The target is an ACT domain-containing protein from Mycobacteriales. The site considered here spans a helix, neighbouring strands and their loops, and mixes many acidic side chains with hydrophobic patches. The binder is an 89-residue miniprotein. All structures and binding effects described here come from computation, not from experiment.

Target sequence: MRTAVVRVGVDPAGELGAEQLSDGMATLRELLGDRGAEVLDNQLAELPAHRREVEVLIAGDDAPELQAIAMDLCAKAFGTSPAAGVVTFVSRGTDEDVRGVLAGFGLTGDIERTVDGEGWDVVTVTLDKADLARIPESRVHTALEASLNCEVHIRTV

Starting binder sequence: MSKEKKIKIYKKLLKKLKGSTANEFLEVLEYVKNNEEYYAAISSSKRLKRFFERKIEMLKDPDITGVEAYQLLENAKEAVLKAIEKLEQ

The predicted pose of the binder on its target:
């Protein structure tokens, strides 16, 4: 079973002030807690209405079903007509997930897995040096290590 | 530090990580770094010490996303659990 990141625009019409957004978040956390789900911390009041998007973490494999659940809970918590956002899934650390992270940066590369002397996976990703001229290596590295749950080394050629 | 003591400390650390949100994770890591008992236990493994040092550095990145911070916390729970399992075998 996977964990989905369900994005929901909670105030697309710009109806809520800062206190109402804060109250909505508190209510949403309570509703999600009752079902063993959570919402990532945010600062909705600092965003323009069309970017007031929450990120709900909820277990399951059926993206449309999970989106419907998250939308319903947000409608109840904020008293608004929420807008559906992008649904993604938390990485499982597979080679396919690595390629997905790289593709999100517009990159491709060779992936080599090894095991160190303590039995931990180490992944080396080989990228074209020219591609990194426009993308901070540190951003790619953090995204890969978060996705892979192992030590990641970037090598350039 | 004895194997049995390391296991006890790692289990306490795992419980603390499980009770934390992604937003709290950097504060937990700083607490662990400044606590002599936790830090001694983590430092007894080169792998865990390097792992935790890398997580602190990544979490201080101003461009880190909430999903990345969540994933890093889940990764830390797994790393500590794996270290416990290795000691118990």
């Amino acid at each position: 079973m996977r964990t989905a990141v369900v994005r929901v625009g909670v105030d697309p019409a710009g109806e809520l002030g800062a206190e109402q957004l804060s109250d909505g978040m508190a209510t949403l956390r309570e509703l999600l807690g009752d079902r063993g789900a959570e919402v990532l911390d945010n600062q909705l009041a600092e965003l323009p209405a069309h970017r007031r998007e929450v990120e709900v973490l909820i277990a399951g494999d059926d993206a449309p079903e999970l989106q419907a659940i998250a939308m319903d809970l947000c409608a109840k918590a904020f008293g608004t007509s929420p807008a559906a956002g992008v649904v993604t899934f938390v990485s499982r650390g597979t080679d396919e997930d690595v390629r997905g992270v790289l593709a999100g940066f517009g990159l491709t590369g060779d992936i080599e897995r090894t095991v160190d002397g303590e039995g931990w996976d180490v992944v080396t990703v080989t990228l074209d040096k020219a591609d990194l001229a426009r993308i901070p290596e540190s951003r790619v590295h953090t995204a890969l290590e978060a996705s892979l749950n192992c030590e990641v080394h970037i090598r350039t050629v | 530090m004895s194997k049995e003591k390391k296991i006890k400390i790692y289990k306490k650390l795992l419980k603390k990580l499980k009770g934390s949100t992604a937003n709290e994770f950097l504060e937990v890591l700083e607490y662990v770094k400044n606590n002599e008992e936790y830090y001694a236990a983590i430092s007894s493994s080169k792998r865990l010490k390097r792992f935790f040092e890398r997580k602190i550095e990544m979490l201080k990145d101003p461009d880190i996303t909430g999903v990345e911070a969540y994933q890093l916390l889940e990764n830390a729970k797994e790393a500590v659990l794996k270290a416990i399992e290795k000691l118990e075998q």

The starting design, which meets the target mainly through its fourth and fifth helices, is the first incumbent. Each candidate is built from the incumbent and compared with it.

The first candidate combines R47Y, I64Y, Q71W and K86H. Binder Arg47 forms salt bridges with target Asp116 and Glu151 and lies against Trp120. Binder Ile64 touches target Thr142, binder Gln71 touches target Val90 and Ala146, and binder Lys86 hydrogen-bonds to the backbone of target Glu118. Predicted binding is much weaker. The candidate cannot be placed reliably on the target, so its contacts are unknown. Four aromatic rings may be too much to accommodate, but none can be blamed individually.

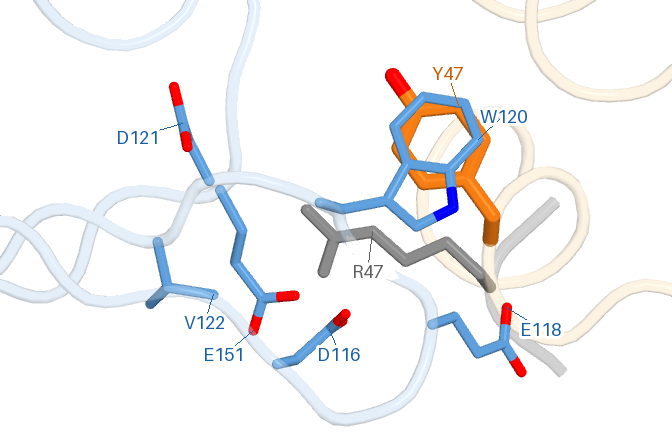
R47Y near target Asp116, Trp120 and Glu151, with the candidate laid onto the earlier pose, the old side chain in gray, the new one in orange and target residues in blue. Throughout, dashed lines are the polar contacts of just the one model drawn; only those that persist from model to model count as bonds in the text.

R47S changes the same salt-bridging arginine in helix 4, this time alone. Predicted binding is stronger, and this candidate becomes the incumbent. Ser47 hydrogen-bonds to target Asp116 and Glu118 while still touching Trp120, and binder Ser45 and Lys46 now bond to Glu118 too. A small polar side chain probably lets this end of the helix settle against the acidic turn, which can be worth more than salt bridges.

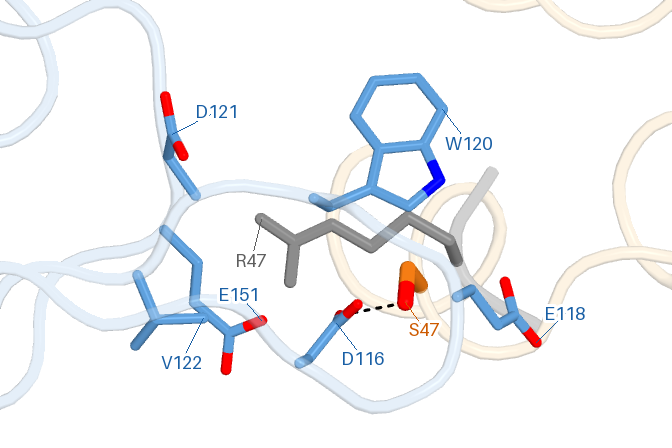
R47S with target Asp116, Glu118, Trp120 and Glu151.

Next come F51R and Y70W. Binder Phe51, in helix 4, has no lasting contact with the target, while Tyr70, in helix 5, rests on target Leu40, Leu57 and Val90. The pair gives stronger predicted binding, and both are kept. Arg51 lies against target Trp120 and Cys150 and bonds to the backbone of Asn149. Trp70 retains the hydrophobic contacts and adds a hydrogen bond to target Glu38. Both side chains combine a packing surface with a hydrogen-bond donor, and either could account for the gain.

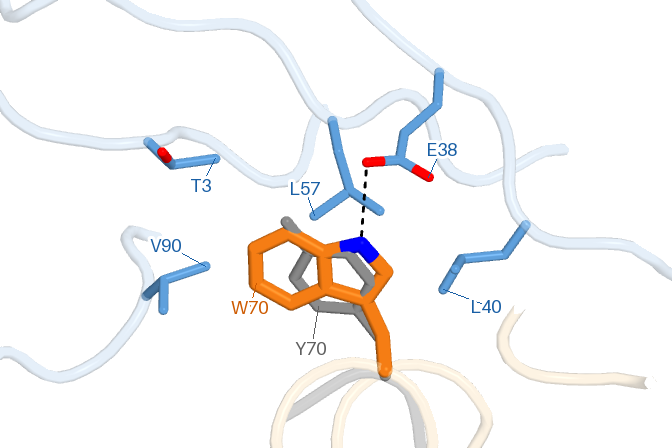
Y70W with target Glu38, Leu40, Leu57 and Val90.

S45L and E68K alter a binder loop serine that bonds to target Glu118 and a helix 5 glutamate that pairs with target Arg139 and touches Ala146. Binding is predicted to be much weaker. Leu45 only grazes Glu118, and Lys68 finds no stable partner. Leucine lacks the hydroxyl, and lysine brings positive charge near an arginine, so both are plausible causes.

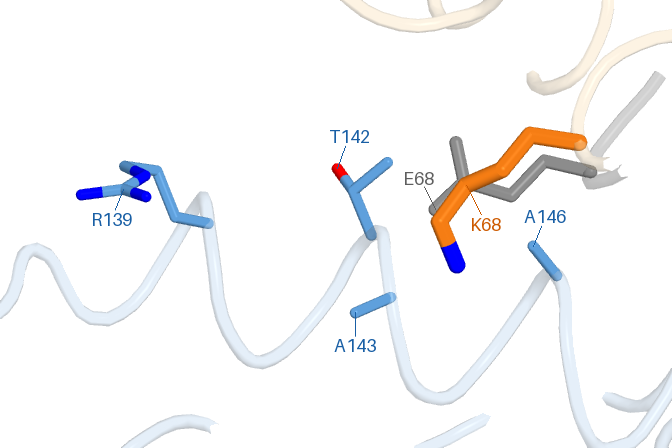
E68K with target Arg139, Thr142, Ala143 and Ala146.

Another candidate carries S45M, D63S, Q71N and A79L. In the incumbent, Ser45 bonds to target Glu118, Asp63 brushes target Arg139, Gln71 touches target Ala146, and Ala79 sits against target Trp120. The result is weaker predicted binding. Binder Asn71 gains hydrogen bonds to target Ser91, Arg92 and Ala146, Leu79 adds contact with target Asn149, and Ser63 stays marginal. However, Met45 loses the Glu118 bond, and binder Arg51, Arg54 and Trp70 each lose a contact. These losses may outweigh the additions.

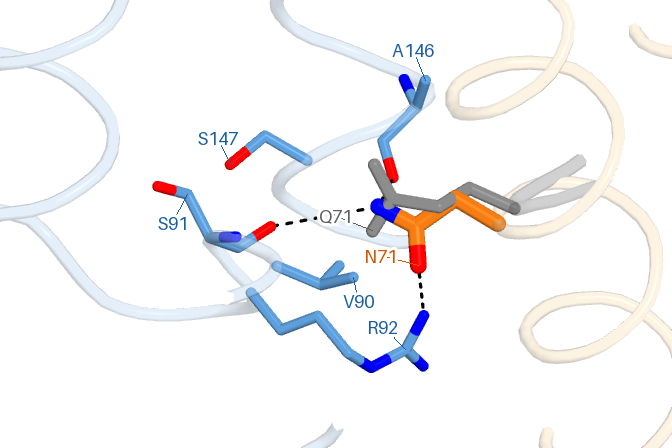
Q71N with target Ser91, Arg92 and Ala146.

T65E replaces a binder loop threonine that makes only glancing contact with target Arg139. Predicted binding falls sharply. Glu65 forms no persistent contact, and binder Arg50 and Arg54 lose their links to target Asp116 and His141, respectively. The local contacts do not explain so large an effect, though a change in loop shape might.

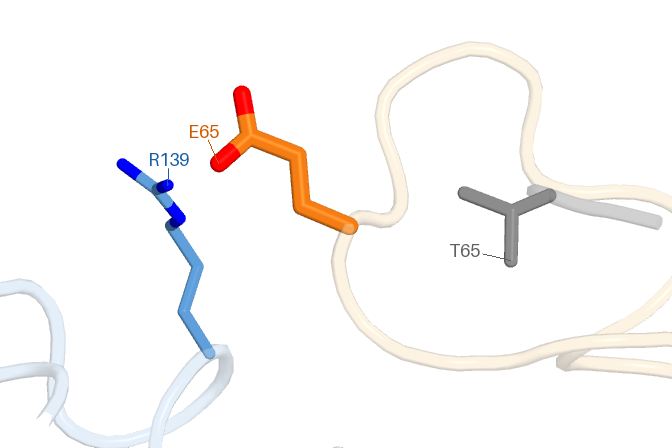
T65E near target Arg139, with the old binder laid onto the new pose.

S47R and K86E involve two binder residues that each bond to target Glu118 and touch Trp120, with Ser47 also bonding to Asp116. Together they make predicted binding much weaker. Arg47 keeps only the Trp120 contact, binder Ser45 and Lys46 release Glu118, and Glu86 disengages. This agrees with the earlier preference for serine at 47, although the added negative charge near an acidic turn may also contribute.

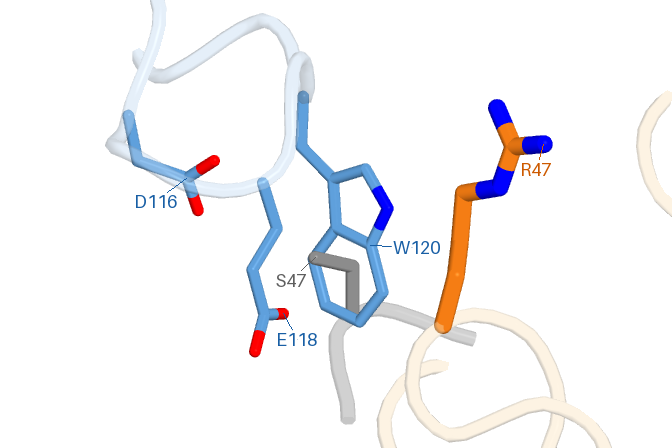
S47R with target Asp116, Glu118 and Trp120.

E78D shortens a helix 5 glutamate that hydrogen-bonds to target Asn149. Predicted binding is essentially unchanged, and the incumbent stays. Asp78 makes the same bond, suggesting that either length serves.

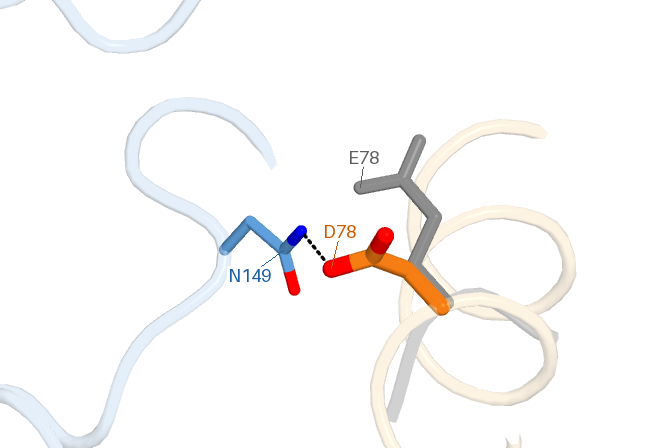
E78D with target Asn149.

R54K changes a helix 4 arginine that forms a salt bridge with target Glu145, bonds to His141 and the Val152 backbone, and touches Glu151. The prediction is for about the same binding, so Arg54 remains. Lys54 preserves the salt bridge and the backbone bond, which may be the interactions that matter most here.

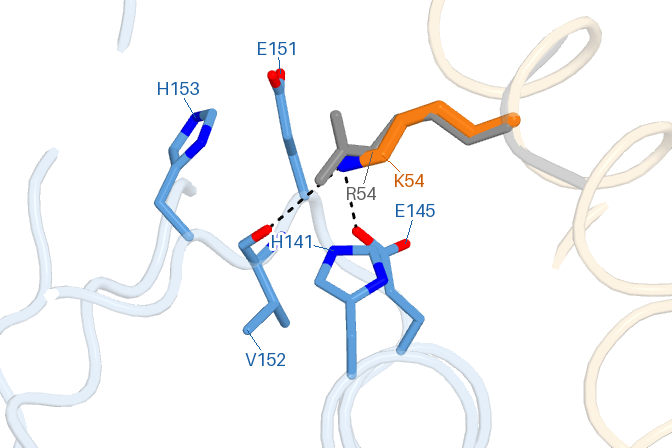
R54K with target His141, Glu145, Glu151 and Val152.

D61Q and W70L are tried together. Binder Asp61 lies at the fringe of target Ser138 and Arg139, while Trp70 covers target Glu38, Leu40, Leu57 and Val90. Much weaker binding is predicted. Gln61 gains a bond to target Thr142, but Leu70 reaches only Leu40 and Leu57 and cannot bond to Glu38. Losing the broad indole ring is a likely cost, though the pairing leaves this unproven.

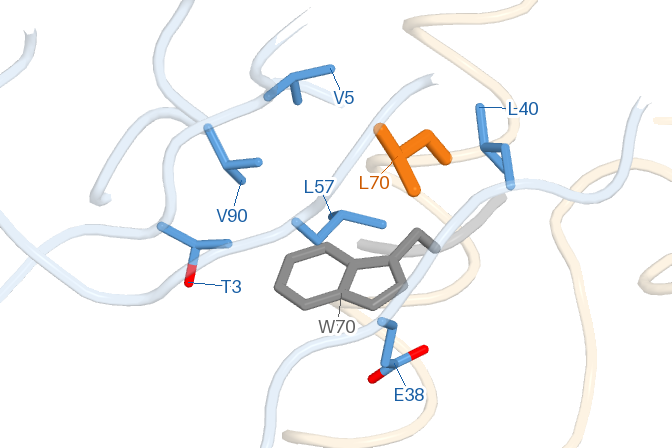
W70L with target Glu38, Leu40, Leu57 and Val90.

G66L and K86W act at opposite ends of helix 5, where Gly66 skims target Leu40 and Lys86 contacts target Glu118 and Trp120. This candidate is far weaker in predicted binding. Leu66 meets target Leu40 and Asn42, but Trp86 makes no lasting contact, and binder Ala83 leaves Trp120. Added bulk at either end could disturb how the helix sits.

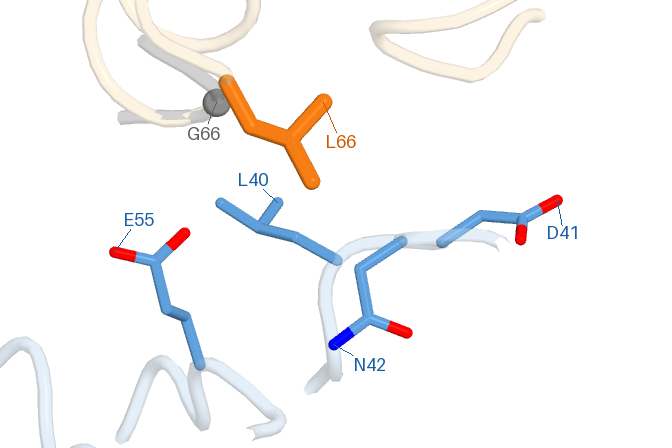
G66L with target Leu40, Asp41 and Asn42.

The next set is N23R, V67W, N75Q and K82Y. Binder Asn23 bonds to target Asp41, Val67 touches target Val5, Asn75 bonds to the target backbone at Glu145 and Ala146, and Lys82 lies on target Trp120. Predicted binding weakens greatly. Yet all four keep their partners, Arg23 forms a salt bridge, and Gln75 adds a bond to the backbone of target Leu148. Binder Ala83 and Lys86 lose Trp120, and Arg51 loses target Cys150, so the larger side chains may be displacing other parts of the interface.

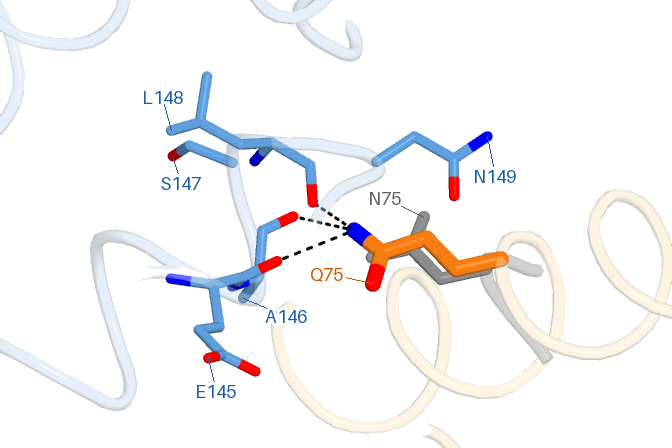
N75Q with target Glu145, Ala146, Leu148 and Asn149.

R54Q, E68L, E78H and A79G alter the binder's salt bridges to target Glu145 and Arg139, its bond to Asn149 and a contact with Trp120, respectively. Predicted binding is again much weaker. Gln54 and Gly79 scarcely reach the target, Leu68 trades its salt bridge for packing on target Thr142 and Ala146, and His78 keeps the Asn149 bond. The lost charge pairs are likely contributors, and glycine may also destabilize the helix.

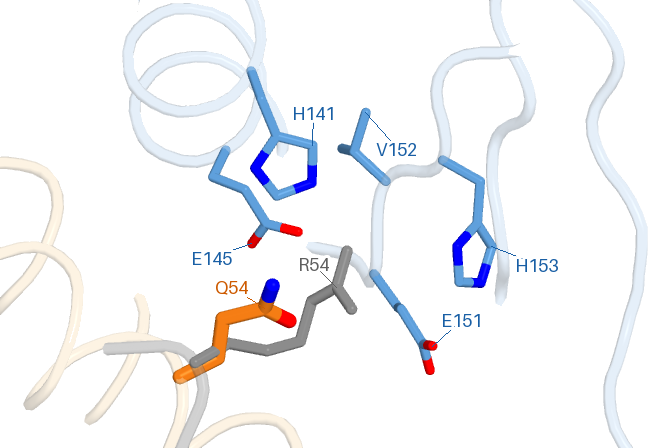
R54Q with target His141, Glu145, Glu151 and Val152.

K46P, M58H, G66S and V67L form another candidate. Binder Lys46 bonds through its backbone to target Glu118, Met58 rests on target Thr142 and Glu145, Gly66 skims target Leu40, and Val67 touches target Val5. Here predicted binding is stronger, and all four enter the incumbent. His58 hydrogen-bonds to target Thr142 and Glu145 and touches His141. Ser66 meets target Leu40 and bonds to the Asp41 backbone, while Leu67 spans Val5 and Leu40. Pro46 gives up the backbone bond, though proline often suits the start of a helix. These modest refinements probably improve the fit, but their shares cannot be separated.

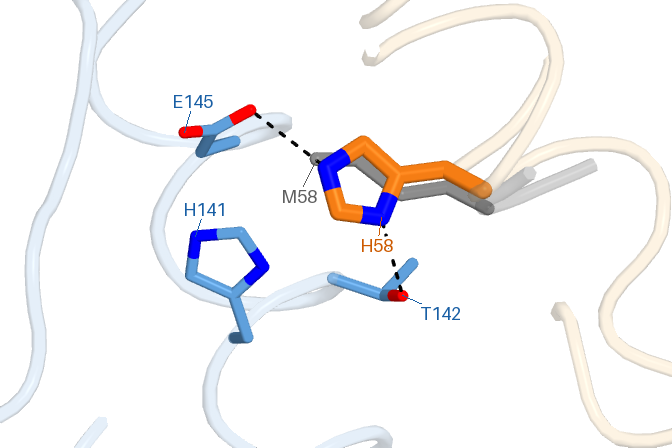
M58H with target His141, Thr142 and Glu145.

S47V replaces the binder serine that bonds to target Asp116 and Glu118 and touches Trp120. Predicted binding becomes weaker. Val47 touches Glu118 and Trp120 but makes no hydrogen bonds, and binder Ser45 also loses Glu118. This suggests that the position needs the hydroxyl as well as small size.

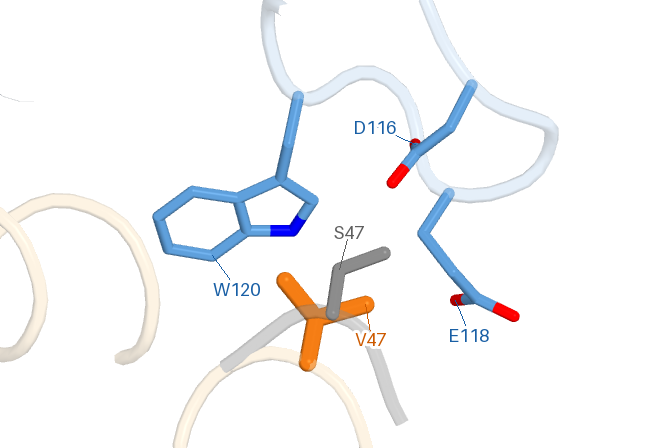
S47V with target Asp116, Glu118 and Trp120.

The best design overall carries K46P, R47S, F51R, M58H, G66S, V67L and Y70W. Its predicted binding is much stronger than that of the starting design, and its interface is modelled with confidence.

Final binder sequence: MSKEKKIKIYKKLLKKLKGSTANEFLEVLEYVKNNEEYYAAISSSPSLKRRFERKIEHLKDPDITSLEAWQLLENAKEAVLKAIEKLEQ

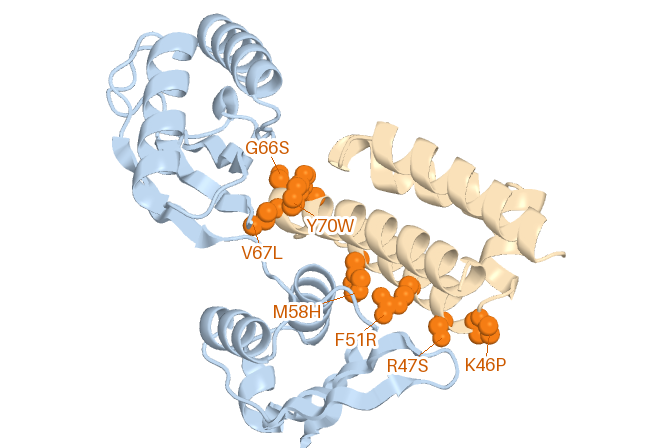
The final complex, with the target in pale blue, the binder in pale orange and the side chains that differ from the start as orange spheres.

Against this target, the predictions favor small hydroxyl side chains at binder positions 45 and 47, facing the acidic turn around target Asp116 and Glu118. The evidence is clearest at 47. Along the target helix, they favor arginine or lysine at binder position 54 for target Glu145, and glutamate at 68 for target Arg139. Either acidic residue serves at binder position 78.

Other preferences rest on grouped substitutions and are less certain. Binder Trp70 and Leu67 cover the hydrophobic strand surface around target Leu40, with Ser66 bonding at its edge. Binder His58 and Asn75 hydrogen-bond to the target helix, while Arg51, Ala79, Lys82, Ala83 and Lys86 surround target Trp120.

The predictions argue against glutamate at binder position 65 and, more tentatively, against replacing Lys86, shrinking Trp70 or introducing several bulky residues at once. They favor side chains that add contacts while leaving the rest of the interface in place.